# Reading an antibody interface with a DUF6916 protein

The starting design is an antibody Fv set against a DUF6916 domain-containing protein from Oxalobacteraceae. Its heavy-chain loops gather around a helix near the target's N-terminus, while the first light-chain loop lies across neighboring strands. Every structure and every effect on binding described here is predicted by computation, not measured.

Target sequence: MTISLEQVHPLIGNKFQLETSNGVMHLELVEAEERPRRGIPENFRTPLLLIFAGSSRQPLAQDNYFVEHPALGRHVWTIAPTLADHAKGQYQRPHEDGGTCVYYQVFFN

Starting design: VH: QVQLVQSGAEVKKPGASVKVSCKGSGYSIRWSLVHWVRQAPGQRLEWIGEIVPALSFTKYNQKFKGRVTLTVDISASTAYMELSSLRSEDTAVYYCARIYFRRRSREIDIIWGQGTLVTVSS VL: DVVMTQSPLSLPVTPGEPASISCRSSQSLLYLYSPLRLNWYLQKPGQSPQLLIYGVSNRASGVPDRFSGSGSGTDFTLKISRVEAEDVGVYYCMQHNDYSATFGQGTKVEIK

Co-folded model of the target and the binder:
Amino acid sequence: MTISLEQVHPLIGNKFQLETSNGVMHLELVEAEERPRRGIPENFRTPLLLIFAGSSRQPLAQDNYFVEHPALGRHVWTIAPTLADHAKGQYQRPHEDGGTCVYYQVFFN
Amino acid sequence: QVQLVQSGAEVKKPGASVKVSCKGSGYSIRWSLVHWVRQAPGQRLEWIGEIVPALSFTKYNQKFKGRVTLTVDISASTAYMELSSLRSEDTAVYYCARIYFRRRSREIDIIWGQGTLVTVSS
Amino acid sequence: DVVMTQSPLSLPVTPGEPASISCRSSQSLLYLYSPLRLNWYLQKPGQSPQLLIYGVSNRASGVPDRFSGSGSGTDFTLKISRVEAEDVGVYYCMQHNDYSATFGQGTKVEIK
Repeated sequence: MTISLEQVHPLIGNKFQLETSNGVMHLELVEAEERPRRGIPENFRTPLLLIFAGSSRQPLAQDNYFVEHPALGRHVWTIAPTLADHAKGQYQRPHEDGGTCVYYQVFFN
Repeated sequence: QVQLVQSGAEVKKPGASVKVSCKGSGYSIRWSLVHWVRQAPGQRLEWIGEIVPALSFTKYNQKFKGRVTLTVDISASTAYMELSSLRSEDTAVYYCARIYFRRRSREIDIIWGQGTLVTVSS
Repeated sequence: DVVMTQSPLSLPVTPGEPASISCRSSQSLLYLYSPLRLNWYLQKPGQSPQLLIYGVSNRASGVPDRFSGSGSGTDFTLKISRVEAEDVGVYYCMQHNDYSATFGQGTKVEIK
């Protein structure tokens, strides 16, 4: 249920499966990072940010998606496109399907 | 200082089982991916499988599926590999390796155990 | 199943000379962000393996800069710019994907 940094960190570079209206697609986990609490109450979780890479040929709008990985099971996550300044990797990288990489975030708070 | 210490050499008869332990000090095993690898005399390295301790999630080389079980005791910082129905072909040095992922990068460190000789003979 | 094929399998060298080891995969290795996508290990005589290169081209901590890795798709190379006596041993490439990991056959580097 609650996803933690220690669970997802070893999964960097793994592919996660998404269900879309056009069928199944995959995103590659690029980065996982805890974010500053910025004064939130102690009983709330430390924020967790995940960055995924997808293909420019299959762009995603911000929405809730079914996301699956064999080690984590199936979840509903809000996935949103992100700008280069929010991702700590290089943009404009080739994607395996011939397009370029585009990036998305999933934020848990 | 991170170190991995494996259990001692074992001599087994065909059909028996062996359980090799791999204990580390330092960083928690929860932040790692643990590989098990073996090397028969004069042969290449052969991957047996891996476990993600924080998820108890395992992958196995299909060659060993059904005979190998990987487990972890997080509080004891110890990984285990159990291989059953031993054959003479299973005679090898068995290694564990812990792969640690750095929190703010995609950098890794890998620490290897010293190896455990398992000899299967009648 | 991803098969990793190394060439050469035996590499006698004279100290001070360059060396190059090839590793070819049966499938493209396109997990761009995986630090385990393609790694190189050295096993010195009587020792456990040690990491040299991870994620195709990143030198592991403490590895001299005479070692470099490169490649993409199915073809990968480890280069040693000037071989030293301490570099003898068996070199392995290893791929890792969502399903499994696979080693190459090994390349034995020795002083001729």

Binder residues carry H: for the heavy chain or L: for the light chain, and target residues have no prefix. Numbering is sequential along each chain.

In CDR-H1, H:Arg30 and H:Trp31 meet Glu6. CDR-H2 covers Gln7, Pro10 and the stretch from Pro70 to Leu72, and the arginine-rich CDR-H3 sits beside His9. In CDR-L1, L:Tyr33 nestles among Glu28, Val30, Ala53, Arg93 and Tyr103.

## CDR-H3 and its neighboring loops

What happens with glycine in place of H:Ser105 and phenylalanine in place of L:Tyr31?

Result: The variant is a better predicted binder, and both changes are carried forward. L:Phe31 keeps the contact with Lys15 and adds Gly13. H:Gly105 only grazes the target, but its neighbor H:Arg104 now lies against Glu31 and Glu33 and forms a backbone hydrogen bond with Ala32, while H:Arg103 and H:Arg106 lose some packing. Glycine may let the loop settle differently, though neither change is tested alone.

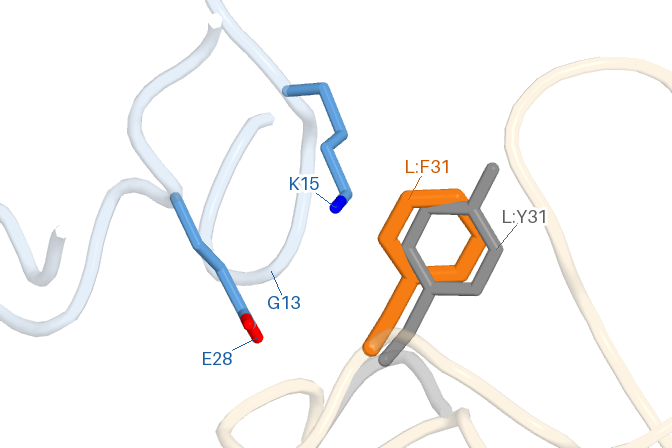
Phenylalanine in place of L:Tyr31 near Gly13, Lys15 and Glu28, with the old side chain gray, the new one orange and target residues blue. Dashes in these pictures mark polar contacts in a single prediction; only those that persist from model to model count as bonds in the text.

How about methionine in place of H:Phe57 and valine in place of H:Arg104?

Result: This variant is far less likely to bind, by the model, and has no reliable pose. In the best design so far, H:Phe57 rests on Pro70 and Ala71, and H:Arg104 forms salt bridges with Glu31 and Glu33. Losing the flat ring, the complementary charge or both could be responsible.

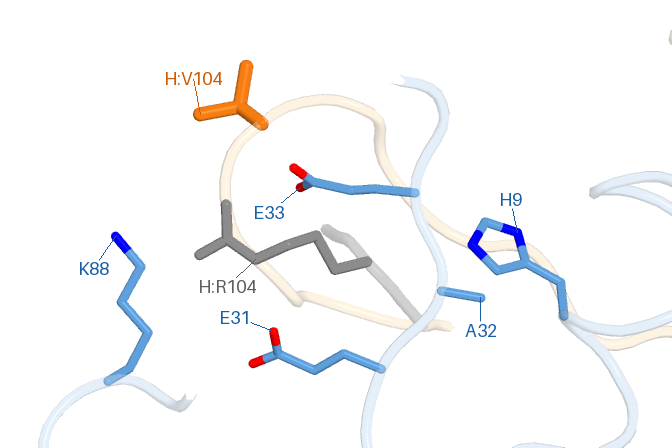
Valine in place of H:Arg104, laid onto the earlier design's pose near Glu31, Ala32 and Glu33.

What would you expect from arginine in place of H:Ser32 and valine in place of L:Pro35?

Result: The pair is computed to be strongly unfavorable, and the binder's position becomes uncertain. The serine only brushes Pro10, as the proline does Ile12, so little direct contact is at stake. Arginine may be too large for the space, or proline may help shape CDR-L1.

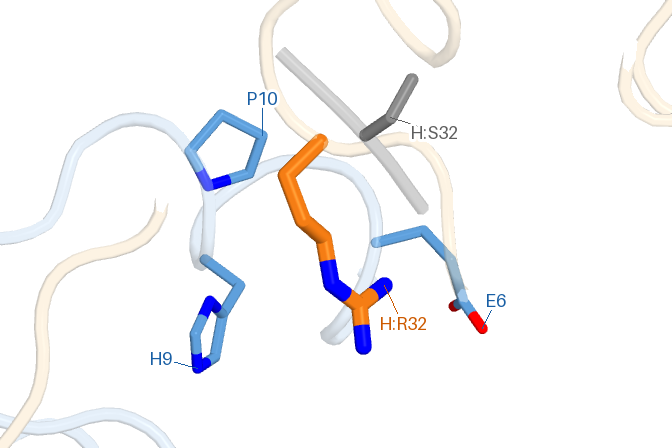
Arginine in place of H:Ser32, with Glu6, His9 and Pro10.

## Along the helix and across to CDR-L1

What does arginine in place of H:Trp31 do?

Result: This is expected to be a stronger binder and becomes the best design so far. Tryptophan lies against Leu5 and Glu6, whereas arginine keeps only Glu6. H:Arg103 gains a backbone hydrogen bond to His9, while L:Phe31 leaves Gly13 and L:Leu32 loses its backbone bond to Glu28. A positive side chain plausibly suits the acidic Glu6, although no new salt bridge appears.

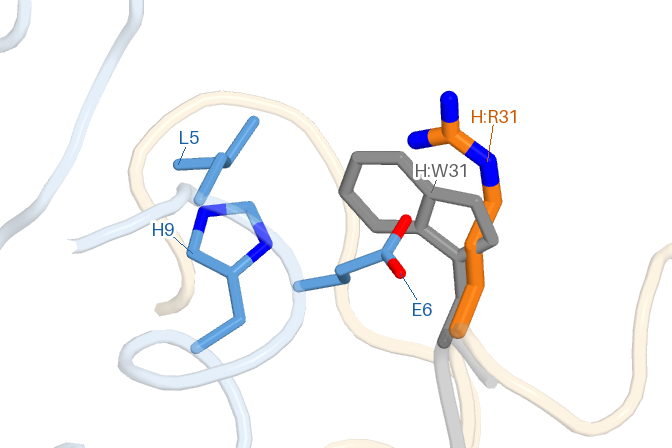
Arginine in place of H:Trp31, beside Leu5, Glu6 and His9.

How does the design fare with histidine in place of H:Ala54 and tryptophan in place of L:Leu32?

Result: It is a much poorer predicted binder. Alanine touches both Glu6 and Gln7, but histidine retains only Gln7, and H:Arg30 also stops packing against Glu6. Tryptophan leans on Arg93, which leucine hardly reaches. Crowding at the helix is one possible reading, but either larger side chain could carry the cost.

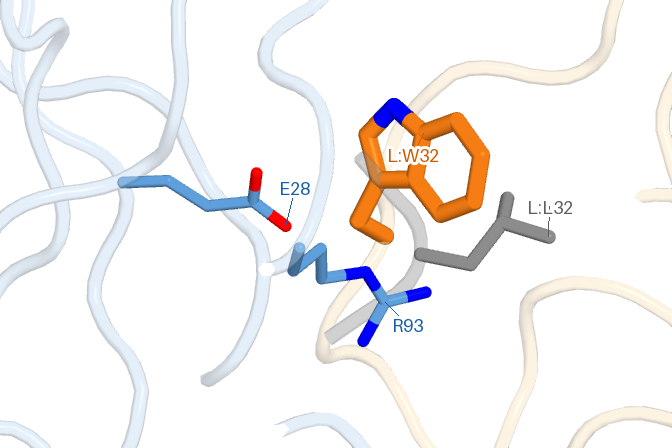
Tryptophan in place of L:Leu32, with Glu28 and Arg93.

And leucine in place of H:Phe101, with phenylalanine in place of L:Leu32?

Result: Together they are predicted to be highly deleterious. H:Phe101 covers His9 and Pro10, while leucine trades Pro10 for Ile12. L:Phe32 merely skims Glu28. H:Arg103 loses its bond to His9, H:Arg106 leaves Glu31, and L:Tyr33 leaves Val30. An aromatic ring may fit the helix better, though the light-chain change clouds that inference.

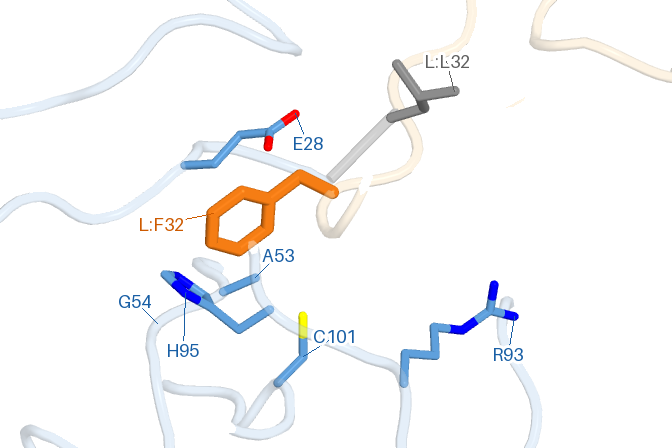
Phenylalanine in place of L:Leu32, with Glu28, Ala53 and Arg93 among the residues shown.

What follows from lysine in place of both H:Arg31 and H:Leu55?

Result: By the model, binding is far less likely, and no dependable pose emerges. Lysine at H:31 preserves the positive charge beside Glu6. The sharper chemical shift is at H:55, where leucine sits against Gln7 and Leu72. A charge may be unwelcome on that partly nonpolar surface, although the two effects cannot be separated.

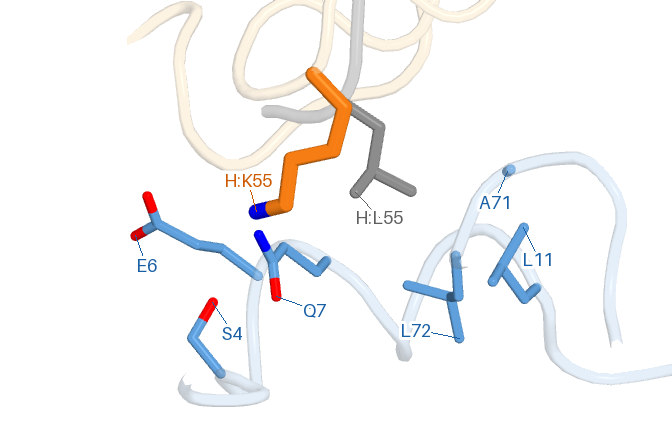
Lysine in place of H:Leu55, laid onto the earlier design's pose near Gln7, Leu11 and Leu72.

What of arginine in place of H:Leu55 and asparagine in place of L:Phe31?

Result: A much weaker binder is expected, again without a trustworthy placement. L:Phe31 makes only glancing contact with Glu28 and Arg93 in the best design so far. Suspicion therefore falls on exchanging leucine's fit against Gln7 and Leu72 for a positive charge, a feature shared with the previous variant.

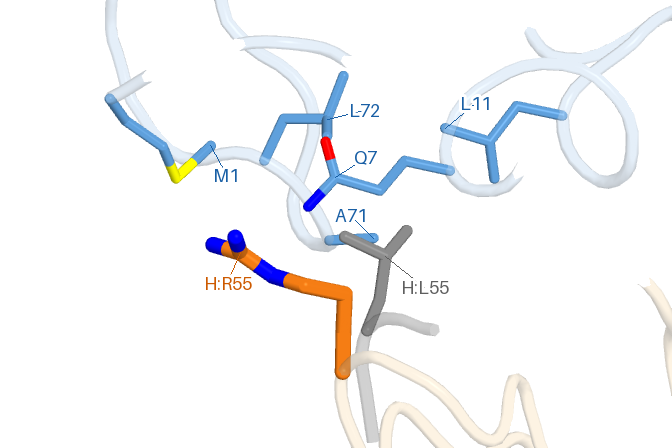
Arginine in place of H:Leu55, laid onto the earlier design's pose near Gln7, Ala71 and Leu72.

## The target's glutamates and their surroundings

What is the effect of glutamate in place of H:Arg104?

Result: The change is computed to be unfavorable. Glutamate preserves the packing against Glu31 and Glu33 and the backbone bond to Ala32, but the salt bridges give way to neighboring negative charges. Because this change is made alone and those other contacts survive, charge is the likely explanation.

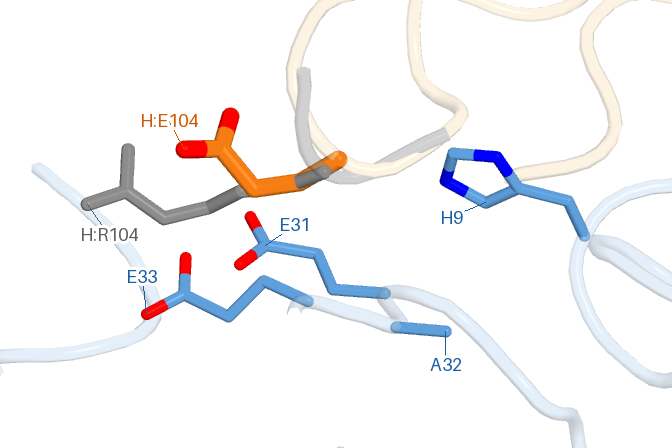
Glutamate in place of H:Arg104, beside Glu31, Ala32 and Glu33.

Suppose one ring gains a hydroxyl and another loses one: what comes of tyrosine in place of H:Phe101 and phenylalanine in place of L:Tyr33?

Result: The pair is predicted to be roughly neutral and is not kept. H:Tyr101 still covers His9 and Pro10. L:Phe33 gives up the hydrogen bond to Tyr103 but holds its packing and its backbone bond to Glu28, and it adds Cys101. The rings seem to matter more than the hydroxyls, unless opposing effects cancel.

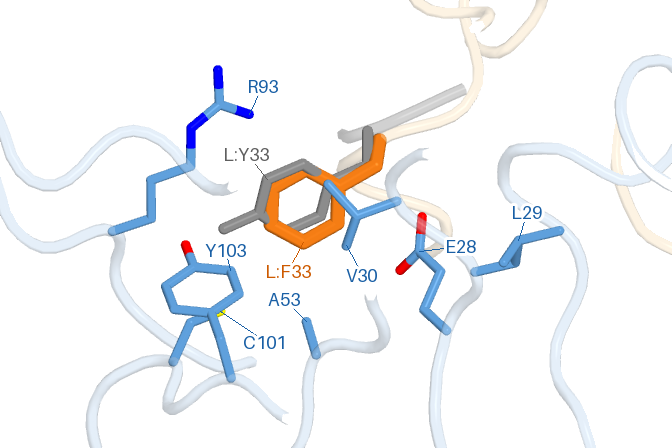
Phenylalanine in place of L:Tyr33, among Glu28, Val30, Ala53, Arg93, Cys101 and Tyr103.

How does glycine in place of H:Arg30 compare?

Result: This variant is about as likely to bind, by the model, and arginine stays. The packing and salt bridge with Glu6 disappear, while L:Leu32 regains its backbone bond to Glu28. This salt bridge appears to bring little net benefit, as can happen when water competes well for both charges.

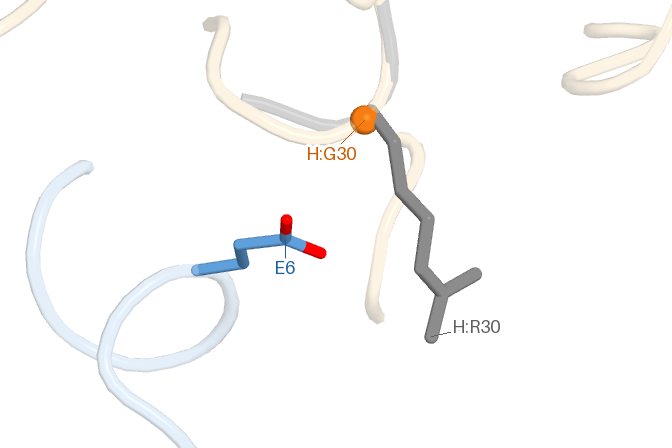
Glycine in place of H:Arg30, near Glu6.

Where do valine in place of H:Ala54 and glycine in place of L:Phe31 lead?

Result: Predicted binding is essentially unchanged, and neither change is carried forward. Valine engages Glu6 and Gln7 less than alanine does, while glycine replaces a scarcely engaged ring with a backbone hydrogen bond to Lys15. The heavy chain gains packing on Leu11, Ile12 and Ala71, but H:Arg103 loses its bond to His9, and L:Tyr33 loses its Val30 contact and Tyr103 bond. These gains and losses may balance.

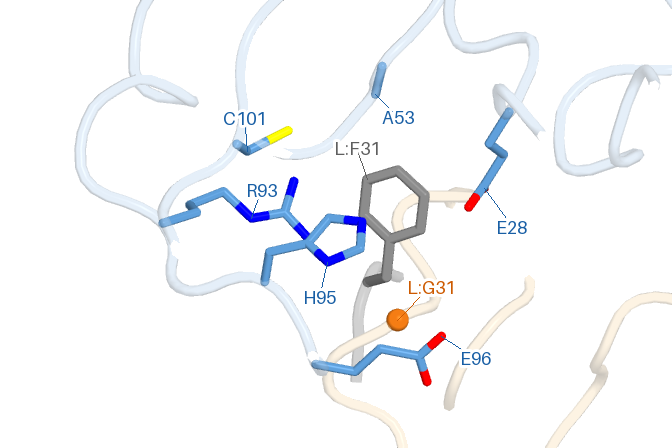
Glycine in place of L:Phe31, with Glu28, Arg93 and Glu96 among the residues shown.

What happens with glycine in place of H:Arg102 and glutamate in place of L:Phe31?

Result: The combination is predicted to be beneficial and gives the new best design so far. H:Arg102 has no consistent contact to lose, and glycine just brushes His9. L:Glu31 settles against Gly13, where the ring had been only loosely near Glu28 and Arg93. Elsewhere, H:Leu33 meets Pro10, H:Arg103 meets Glu33, and the L:Leu32 backbone bonds to Glu28. The loops may seat better overall, but neither change can claim that alone.

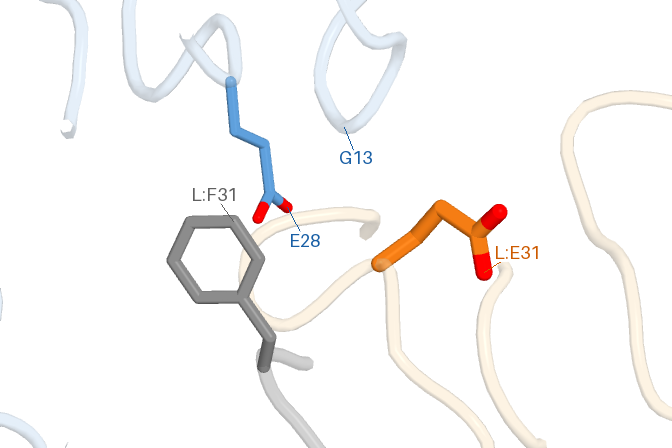
Glutamate in place of L:Phe31 near Gly13 and Glu28, with the old binder laid onto the new pose.

## The heavy chain between strand and helix

What would lysine in place of H:Arg30 and glycine in place of H:Arg104 do?

Result: They give a poorer predicted binder. Lysine touches Glu6 without the salt bridge. Glycine retains the backbone bond to Ala32 but loses the packing and salt bridges with Glu31 and Glu33, and H:Arg103 and H:Arg106 also lose contacts. Since removing the H:Arg30 side chain alone is about neutral in an earlier variant, H:104 is the likelier source.

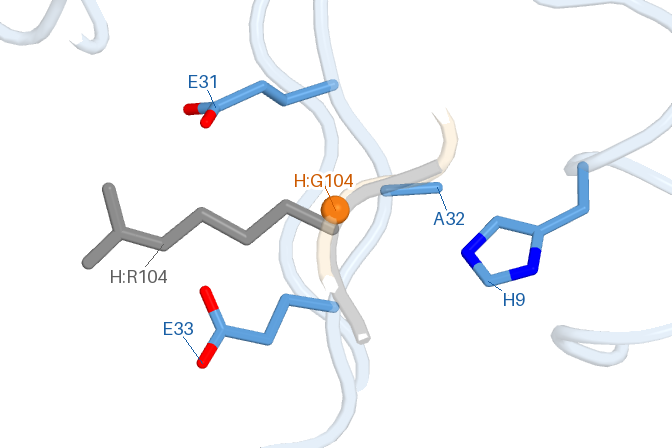
Glycine in place of H:Arg104, beside Glu31, Ala32 and Glu33.

How about proline in place of H:Gly105 and histidine in place of H:Arg106?

Result: This pair is computed to be very unfavorable, leaving no convincing bound arrangement. In the best design so far, the H:Gly105 backbone hydrogen-bonds to His9, and H:Arg106 lies along Val30 and Glu31. Proline restricts the backbone and lacks an amide hydrogen, while histidine is shorter than arginine and mostly uncharged. Either could unsettle the loop.

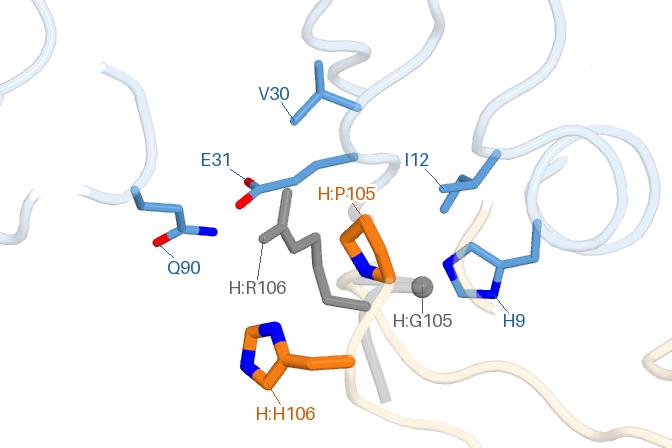
Proline in place of H:Gly105 and histidine in place of H:Arg106, laid onto the earlier design's pose near His9, Val30 and Glu31.

What would you expect from lysine in place of H:Ala54?

Result: The variant is expected to be a weaker binder, so alanine stays. Lysine still touches Glu6 and Gln7 but forms no salt bridge. Its CDR-H2 neighbors gain packing on Leu11 and Ala71, yet H:Arg104 loses its salt bridge to Glu33, and the backbone bonds from H:Gly105 to His9 and L:Leu32 to Glu28 disappear. The long side chain may shift the binder at the expense of distant contacts.

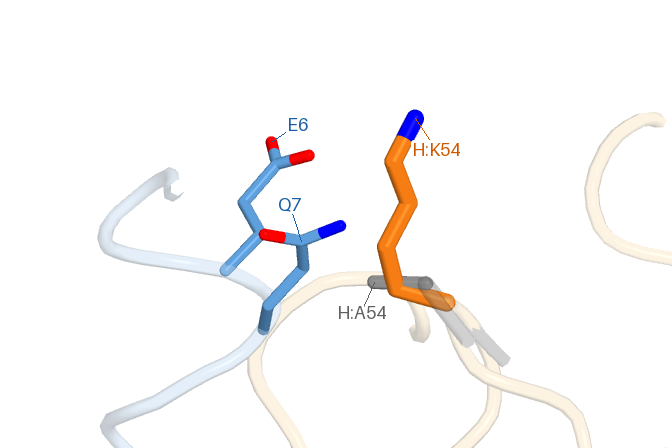
Lysine in place of H:Ala54, beside Glu6 and Gln7.

## The whole interface

The best design overall has arginine in place of H:Trp31, glycine in place of both H:Arg102 and H:Ser105, and glutamate in place of L:Tyr31. It is a far better predicted binder than the starting design, and its interface is modelled with confidence.

Its sequence: VH: QVQLVQSGAEVKKPGASVKVSCKGSGYSIRRSLVHWVRQAPGQRLEWIGEIVPALSFTKYNQKFKGRVTLTVDISASTAYMELSSLRSEDTAVYYCARIYFGRRGREIDIIWGQGTLVTVSS VL: DVVMTQSPLSLPVTPGEPASISCRSSQSLLELYSPLRLNWYLQKPGQSPQLLIYGVSNRASGVPDRFSGSGSGTDFTLKISRVEAEDVGVYYCMQHNDYSATFGQGTKVEIK

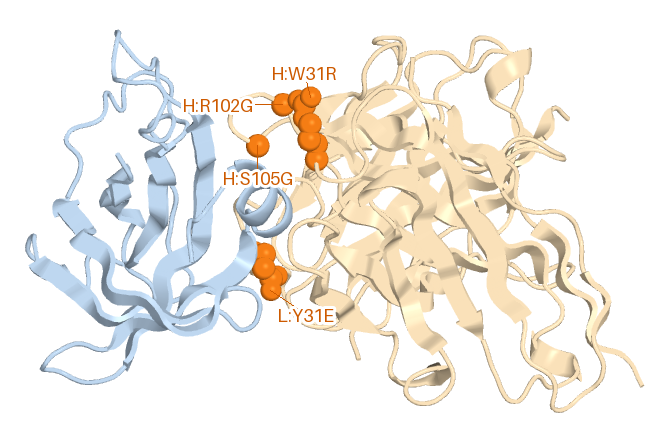
The whole final complex, with the target pale blue, the binder pale orange and the side chains that differ from the start as orange spheres.

Along the target's acidic strand, the predictions favor arginine at H:104, facing Glu31 and Glu33, and an aromatic ring at L:33, reaching from Glu28 and Val30 to Tyr103. Around the helix they favor arginine over tryptophan at H:31 and a small side chain at H:54, while the H:Arg30 salt bridge appears dispensable.

With less certainty, because the evidence comes from paired changes, they favor an aromatic ring at H:101 over His9 and Pro10, and nonpolar H:Leu55 and H:Phe57 against the stretch from Pro70 to Leu72. The same caution applies to glycine at H:102 and H:105, arginine at H:106 and glutamate at L:31.

The predictions argue against negative charge at H:104 and lysine at H:54. More tentatively, they argue against positive charge at H:55, arginine at H:32, aromatic bulk at L:32 and proline at H:105. Positive charge is favored where it complements particular glutamates, but an acidic neighbor alone is not enough reason to add it.